Student: A tryptophan in one of the target's strands catches my eye, a broad, flat, greasy surface for a binder to cover. The target is a transposase IS4-like domain-containing protein from Lachnospiraceae, and the binder is a 63-residue minibinder.
Target sequence: MNIQQIKQDSETKAFRRLAARIKKDFPRLPILLLCDSLYAGEPVFDICKKNYWDYIIRYKTGSIKSIMEEYEAIPKKGCGKTPKTEFLSGIGYKKHEVNVLKFEENQMRKKKIVTVKFQWLTNIV
Starting binder: MSPRERILRYLRRYERALARADPGAPRSRVRAEDDGDRLVISFYGSEAEARALYRIIVEALQQ

Predicted structure:
Amino acid sequence: MNIQQIKQDSETKAFRRLAARIKKDFPRLPILLLCDSLYAGEPVFDICKKNYWDYIIRYKTGSIKSIMEEYEAIPKKGCGKTPKTEFLSGIGYKKHEVNVLKFEENQMRKKKIVTVKFQWLTNIV
Amino acid sequence: MSPRERILRYLRRYERALARADPGAPRSRVRAEDDGDRLVISFYGSEAEARALYRIIVEALQQ
């Protein structure tokens, strides 16, 4: 047993206990979870599916490679340029369907324009 | 006690549990805000970042 496994188990248990307490006390409360990429994983997907909560999770390269590999494998037709916003729904991850939203914008950095891309995982349609 | 205040107490308990599991690690602050339609719970390093990302995503989904 390694220390990283112990930390992950404790954090997952704490998150599940938090979610269960909120759902028990407020069963009809609509909730949206906004998460950084550390929360991109099955505990958040499970809880949101069980509780009927929405999520938006920042995706970073390497968070869930199978989702991004499936996204990149899907043929993209008819478009010769990168869209400002791209939404792709229904990517499978274990028993979940996950949506990917890409957004890009230009930023001024050190006197030049740089295109910055952001990616999120969500169950919102 | 209001529902939001009760939820904030649960979030503080969660934050303490994370600090106990990894005392030396930097912590995301967990926050809750009512946006009129639902309670938004954020797990980010700052509230400003979380709110900015929420606005960007909502606007993108409306296109």
């Amino acid at each position: 047993m390694n220390i990283q496994q112990i930390k992950q188990d404790s954090e997952t248990k704490a998150f599940r206990r938090l979610a269960a307490r909120i759902k028990k006390d407020f069963p009809r409360l609509p909730i949206l979870l906004l998460c950084d990429s550390l929360y991109a994983g099955e505990p958040v997907f499970d809880i949101c599916k069980k509780n009927y909560w929405d999520y938006i999770i920042r995706y970073k390269t390497g968070s869930i490679k199978s989702i991004m590999e499936e996204y990149e494998a899907i043929p993209k037709k008819g478009c010769g340029k990168t869209p400002k916003t791209e939404f792709l729904s229904g990517i499978g991850y274990k028993k979940h369907e996950v949506n990917v939203l890409k957004f890009e914008e230009n930023q001024m950095r050190k006197k030049k324009i740089v295109t910055v891309k952001f990616q999120w995982l969500t169950n919102i349609v | 006690m209001s529902p939001r205040e009760r939820i904030l107490r649960y979030l503080r308990r969660y934050e303490r549990a994370l600090a106990r599991a990894d005392p030396g690690a930097p912590r995301s602050r967990v926050r809750a805000e009512d946006d009129g339609d639902r309670l938004v719970i954020s797990f980010y390093g700052s509230e400003a970042e979380a709110r900015a990302l929420y606005r960007i995503i909502v606007e993108a989904l409306q296109q």
How does the starting design meet that tryptophan?

Tutor: That is the target's W120, and the binder's second helix covers it, with L53 and I57 resting there. The binder's first helix lies along target helices, with Y10 and R6 reaching D25 and Y14 reaching Y39. Between them, binder strand 2 pairs with the target strand around L32 and L34. Nobody has measured this binding: the structures and the verdicts on each mutation are all computed predictions.

Student: Trial 1 is Y10->L/L39->I/I57->L, touching helix 1, strand 2 and helix 2. What happens?

Tutor: It is predicted to destabilize the complex strongly, so the baseline stays. Y10 packs on the target's R21 and D25 and hydrogen-bonds D25. Leucine cannot make that bond, which may contribute. L39 packs on L29, and I57 on I56, L101 and W120. The model finds no reliable placement for the variant, so its new contacts can't be read, nor can blame be divided.

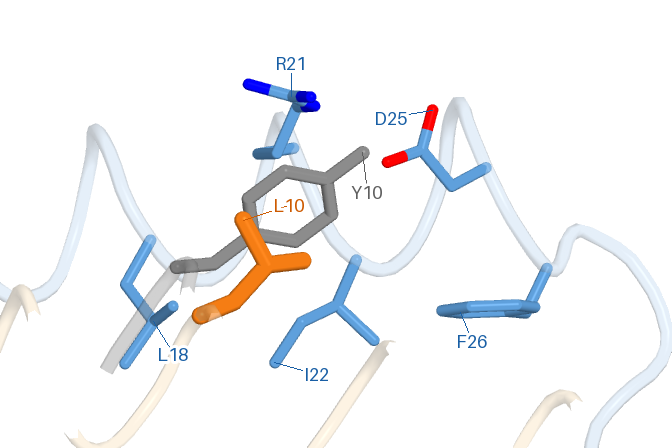
Y10->L, with the old side chain in gray, the new one in orange and target residues including R21 and D25 in blue. Each close-up shows one of several predicted models, with close polar atoms joined by dashes; some don't hold up in repeat predictions, and the text doesn't count them.

Student: Trial 2 is a single mutation in helix 1, Y14->F. It only removes a hydroxyl.

Tutor: The modelled interaction gets much weaker, and the baseline is unchanged. Y14 packs on the target's A14, F15 and L18 and hydrogen-bonds Y39. Phenylalanine keeps the ring but cannot form that bond, the likeliest reason for the loss. Again the variant has no trustworthy pose.

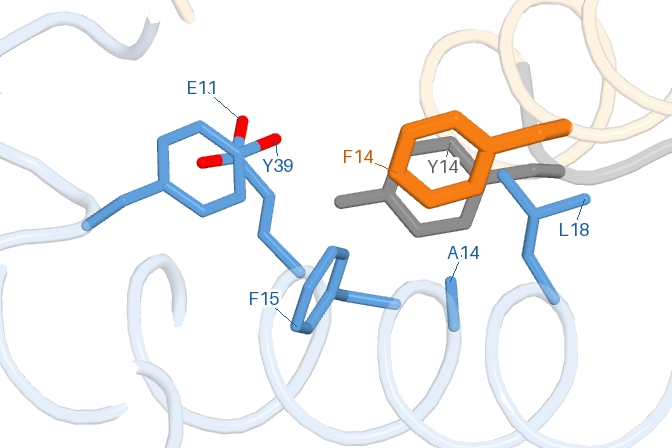
Y14->F, with target residues A14, F15, L18 and Y39 drawn.

Student: Trial 3 combines I7->L/I57->L/A60->Y, one mutation in helix 1 and two in helix 2.

Tutor: This too is predicted to destabilize the complex by a wide margin; we keep the baseline. I7 sits against the target's I22 and F26, I57 against I56, L101 and W120, and the small A60 against L101. Tyrosine at 60 is far bulkier and may not fit, but the model settles on no pose and the three can't be separated.

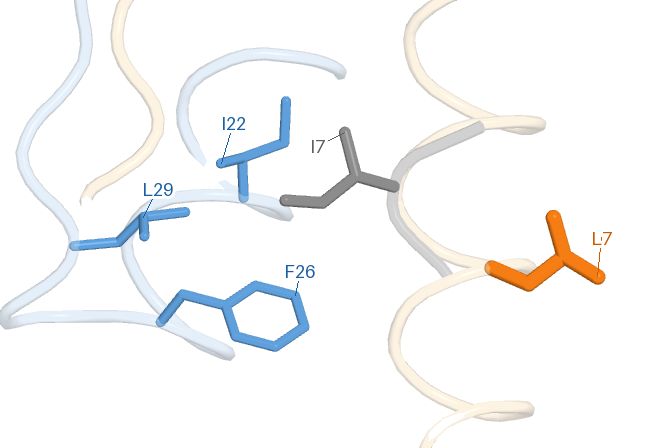
I7->L, the variant laid onto the earlier design's pose, with target residues I22, F26 and L29 drawn.

Student: Trial 4 trims one helix 2 side chain: I57->A.

Tutor: It is predicted to stabilize the complex, and A57 joins the baseline. The alanine still touches the target's I56 and W120 but gives up L101. Fewer contacts don't explain a gain; perhaps a smaller side chain simply suits this crowded, greasy patch better.

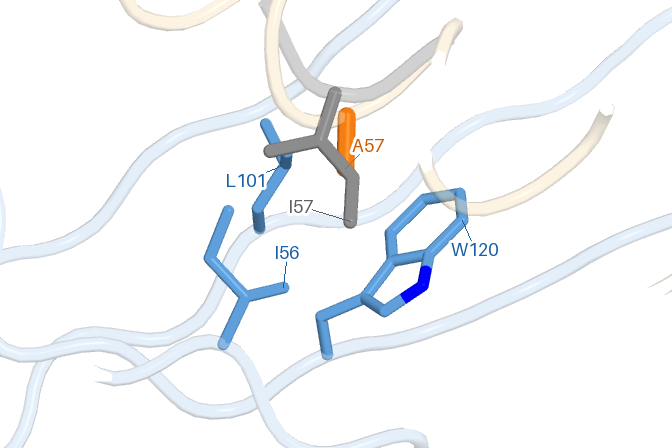
I57->A, with target residues I56, L101 and W120 drawn.

Student: Trial 5 is A17->I/Y54->F/L61->V, with one mutation in helix 1 and two in helix 2.

Tutor: The modelled interaction gets far weaker, so the baseline holds. A17 hardly meets the target before, and I17 has no lasting contact. F54 still packs on L34, swapping I56 for L32. V61 keeps I124 but loses I56 and F87, as a shorter side chain might. That loss looks modest beside the size of the drop, which the contacts don't fully explain.

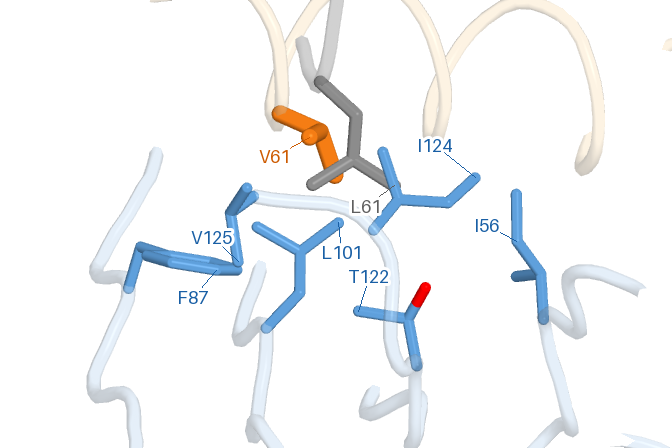
L61->V, with target residues I56, F87 and I124 among those drawn.

Student: Trial 6 is Y14->L/F43->L/I56->R, in helix 1, strand 2 and helix 2.

Tutor: It is predicted to be strongly destabilizing, and nothing carries forward. Y14 loses its means of bonding to Y39. F43 is an aromatic plug against the target's F15, L18, C35 and Y39, and I56 packs on F103 and W120. Losing two aromatic rings may hurt, but with no dependable pose the share of each mutation is unknown.

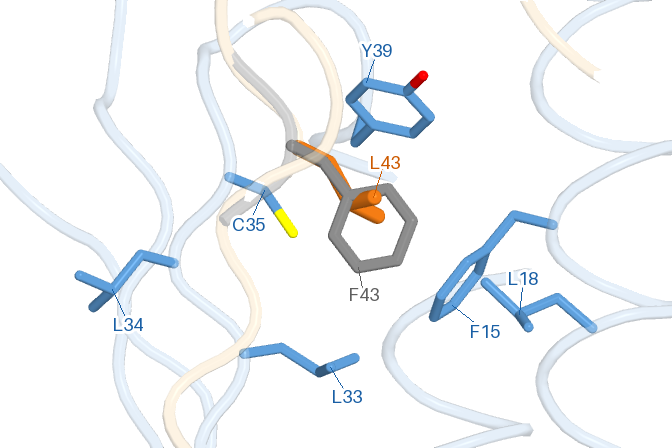
F43->L, with target residues F15, L18, C35 and Y39 among those drawn.

Student: Trial 7 is Y14->F/R27->L/I41->P: helix 1, a loop and the middle of strand 2.

Tutor: The complex is predicted to be much less stable; the baseline remains. R27 has a salt bridge with the target's E11 that leucine can't make. I41 packs on I31 and L33 while its backbone pairs with L32 and L34, and proline lacks the backbone NH that strands use for pairing. Y14->F already fails alone, so the other two can't be judged here.

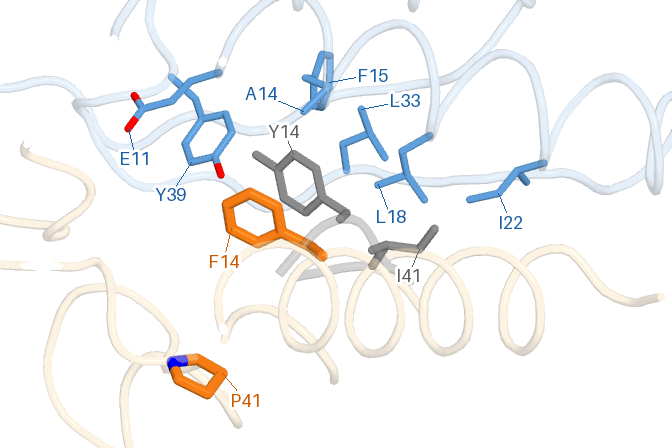
I41->P and Y14->F, the variant laid onto the earlier design's pose, with target residues including F15, L33 and Y39 drawn.

Student: Trial 8 puts a larger side chain in helix 1: I7->F.

Tutor: The modelled interaction weakens severely, and we keep I7. In the baseline it packs on the target's F26. Phenylalanine is just as greasy but bigger, so size is the likelier problem, though the model offers no firm pose to confirm it.

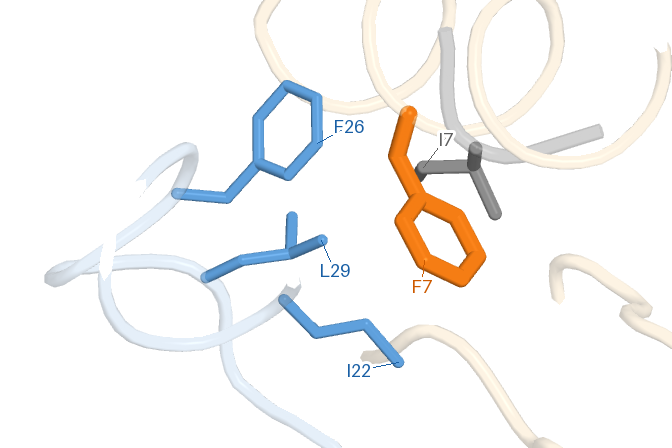
I7->F, with target residues I22, F26 and L29 drawn.

Student: Trial 9 is S28->T/L39->I/I56->K: a loop, strand 2 and helix 2.

Tutor: It is predicted to stabilize the complex, and all three enter the baseline. Residue 28 has no steady contact before or after. I39 keeps the packing on L29 and the backbone pairing with P30 and L32. K56 still packs on F103 and W120 and adds a salt bridge with the target's E105, a plausible source of the gain, though the trial doesn't isolate it.

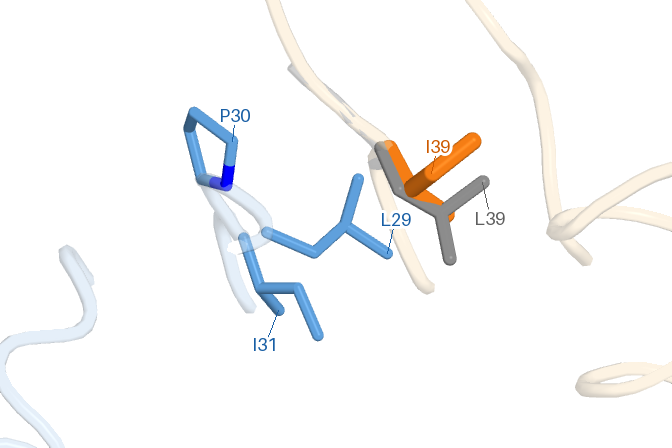
L39->I, with target residues L29, P30 and I31 drawn.

Student: Trial 10 changes one loop residue, R27->P.

Tutor: The prediction is essentially unchanged, and the baseline keeps R27. Its bridge to E11 is already gone in the current baseline, and neither side chain holds a steady contact, which fits a neutral result.

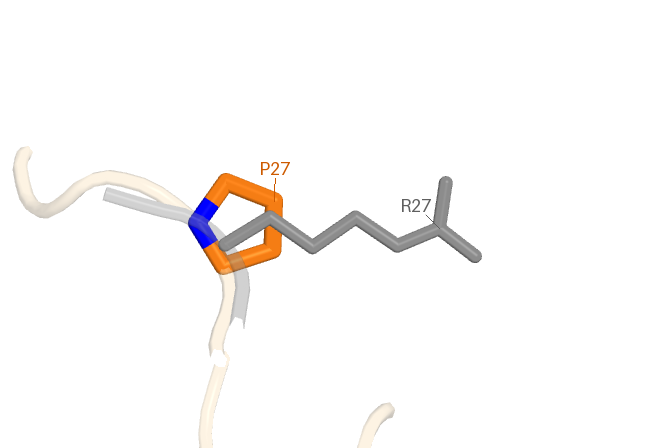
R27->P, where no target residue is close enough to be drawn.

Student: Trial 11 is L11->F/Y14->Q/F43->G, two mutations in helix 1 and one in strand 2.

Tutor: The modelled interaction gets weaker, so none is kept. F11 packs on L18 and adds I22, but Q14 holds nothing steadily and G43 only grazes L34. The binder also shifts on the target. Stripping two aromatic anchors probably matters, though the mutations can't be ranked.

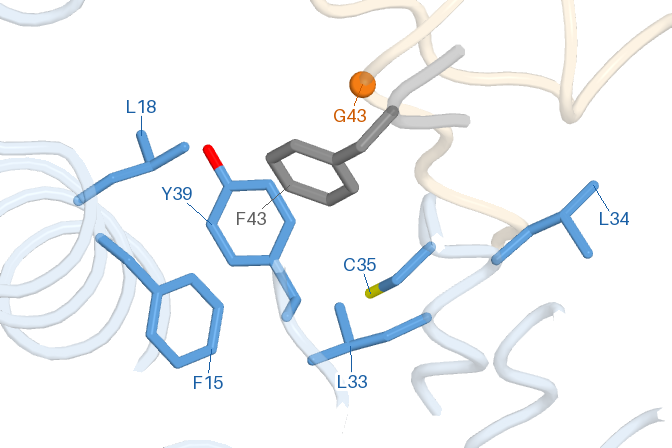
F43->G, with target residues F15, L18, C35 and Y39 among those drawn.

Student: Trial 12 is Y10->W in helix 1, one aromatic for another.

Tutor: It is predicted to destabilize the complex badly, and Y10 stays. W10 packs on the target's R21 and I22 but no longer touches D25. The lost hydrogen bond to that acid is the likely cost; R6's salt bridge with D25 disappears as well.

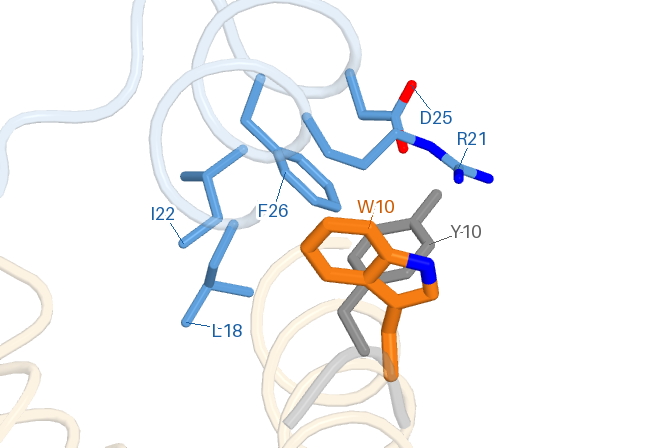
Y10->W, the old binder laid onto the new pose, with target residues R21, I22 and D25 among those drawn.

Student: Trial 13 is L18->F, near the end of helix 1.

Tutor: The complex is predicted to be less stable, and the baseline stands. L18 packs on the target's E11, while F18 finds no steady contact. Nearby residues also rearrange, with P3 and I7 moving onto L29. The bulkier ring may not fit the original arrangement.

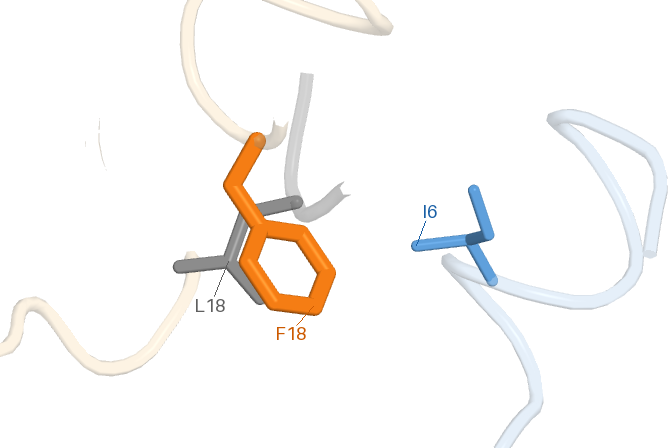
L18->F, the old binder laid onto the new pose, with target residue I6 drawn.

Student: Trial 14 is R6->M/I41->A/Q63->M, spread over helix 1, strand 2 and the tail.

Tutor: There is no real change in the prediction, so the baseline is kept. M6 loses the salt bridge with D25 but still packs on F26. A41 loses its packing on I31 and L33 yet keeps the backbone pairing. M63 drops a hydrogen bond to T85. Why these losses cost nothing overall isn't clear from the contacts.

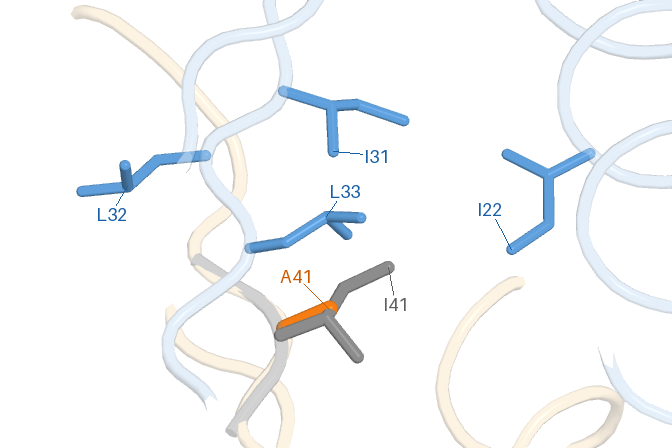
I41->A, with target residues I22, I31, L32 and L33 drawn.

Student: Trial 15 is L11->A/L53->Q/V58->R, one mutation in helix 1 and two in helix 2.

Tutor: The modelled interaction gets stronger, and all three join the baseline. A11 barely meets L18. Q53 gives up F118 but still packs on R58 and hydrogen-bonds W120, a polar link leucine can't offer. R58 of the binder has no steady target contact. Q53 may help, but the gain belongs to the group.

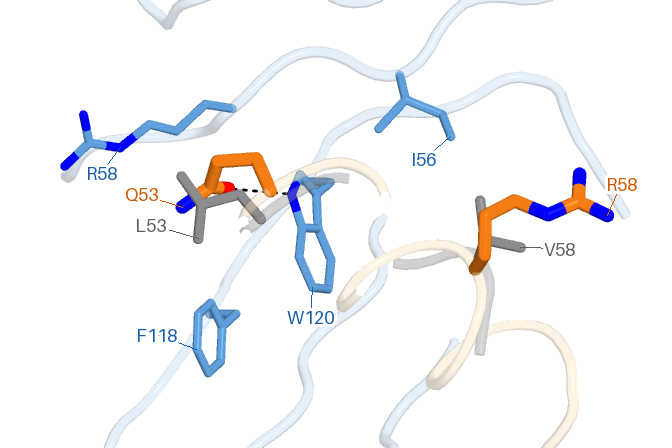
L53->Q and V58->R, with target residues I56, R58, F118 and W120 drawn.

Student: Trial 16 is Y10->R/Y14->A/F43->L, two in helix 1 and one in strand 2.

Tutor: It is predicted to destabilize the complex heavily, leaving the baseline as it was. R10 forms a salt bridge with D25 but sits near R21, a like charge. A14 has no steady contact, and L43 keeps most of F43's neighbors except L18. The loss of Y14's ring and hydrogen bond is a plausible contributor.

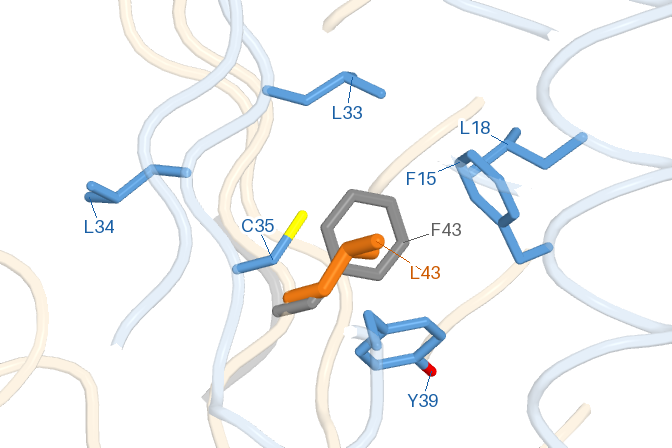
F43->L, with target residues F15, L18, C35 and Y39 among those drawn.

Student: Trial 17 is Y10->I/Y54->I/L61->W, one in helix 1 and two in helix 2.

Tutor: The modelled interaction becomes much weaker, and the baseline survives. I10 packs on L18 and R21 but can't bond to D25. I54 keeps only L34. W61 gains F87 and V125, so extra greasy contact there doesn't rescue the group.

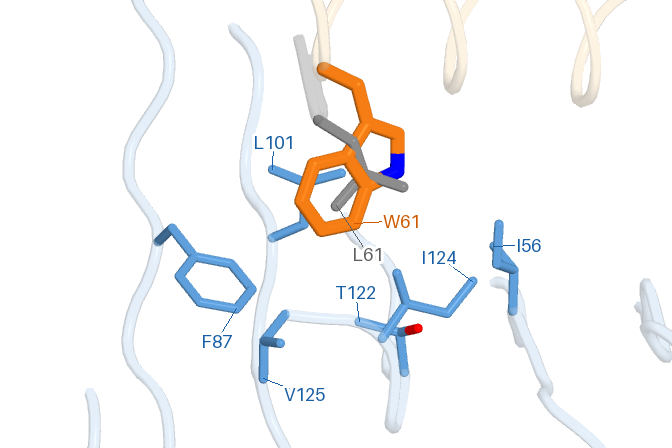
L61->W, with target residues F87, L101, I124 and V125 among those drawn.

Student: So the overall best is the baseline from trial 15, with L11->A/S28->T/L39->I/L53->Q/I56->K/I57->A/V58->R relative to the start.
Final binder: MSPRERILRYARRYERALARADPGAPRTRVRAEDDGDRIVISFYGSEAEARAQYRKAREALQQ
What does this target want from a binder?

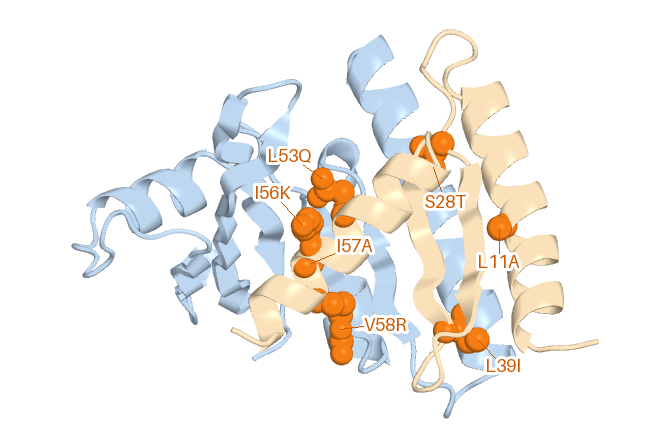
The whole final complex, with the target in pale blue, the binder in pale orange and the changed side chains as orange spheres.

Tutor: That design is predicted to bind far more strongly than the start. In helix 1, the predictions favor tyrosine at 14, for Y39 and the greasy patch around F15: even phenylalanine alone fails. They favor tyrosine at 10 too, beside D25 and R21; tryptophan alone fails, and the other replacements fail in groups. Keep I7 and L18 rather than phenylalanine.

In strand 2, keep the backbone pairing with L32 and L34. F43 looks valuable, though it is only ever changed alongside Y14. Position 41 seems to tolerate alanine, while proline is a risk not tested alone.

In helix 2, use a small residue at 57 by W120. Lysine at 56 suits E105 and glutamine at 53 suits W120, but both arrive in groups, so their credit is provisional. Arginine at 56 appears only in a failing group, so it isn't ruled out. Loop position 27 looks free to vary. Above all, avoid trading a polar aromatic for plain grease or adding bulk where the fit is already close.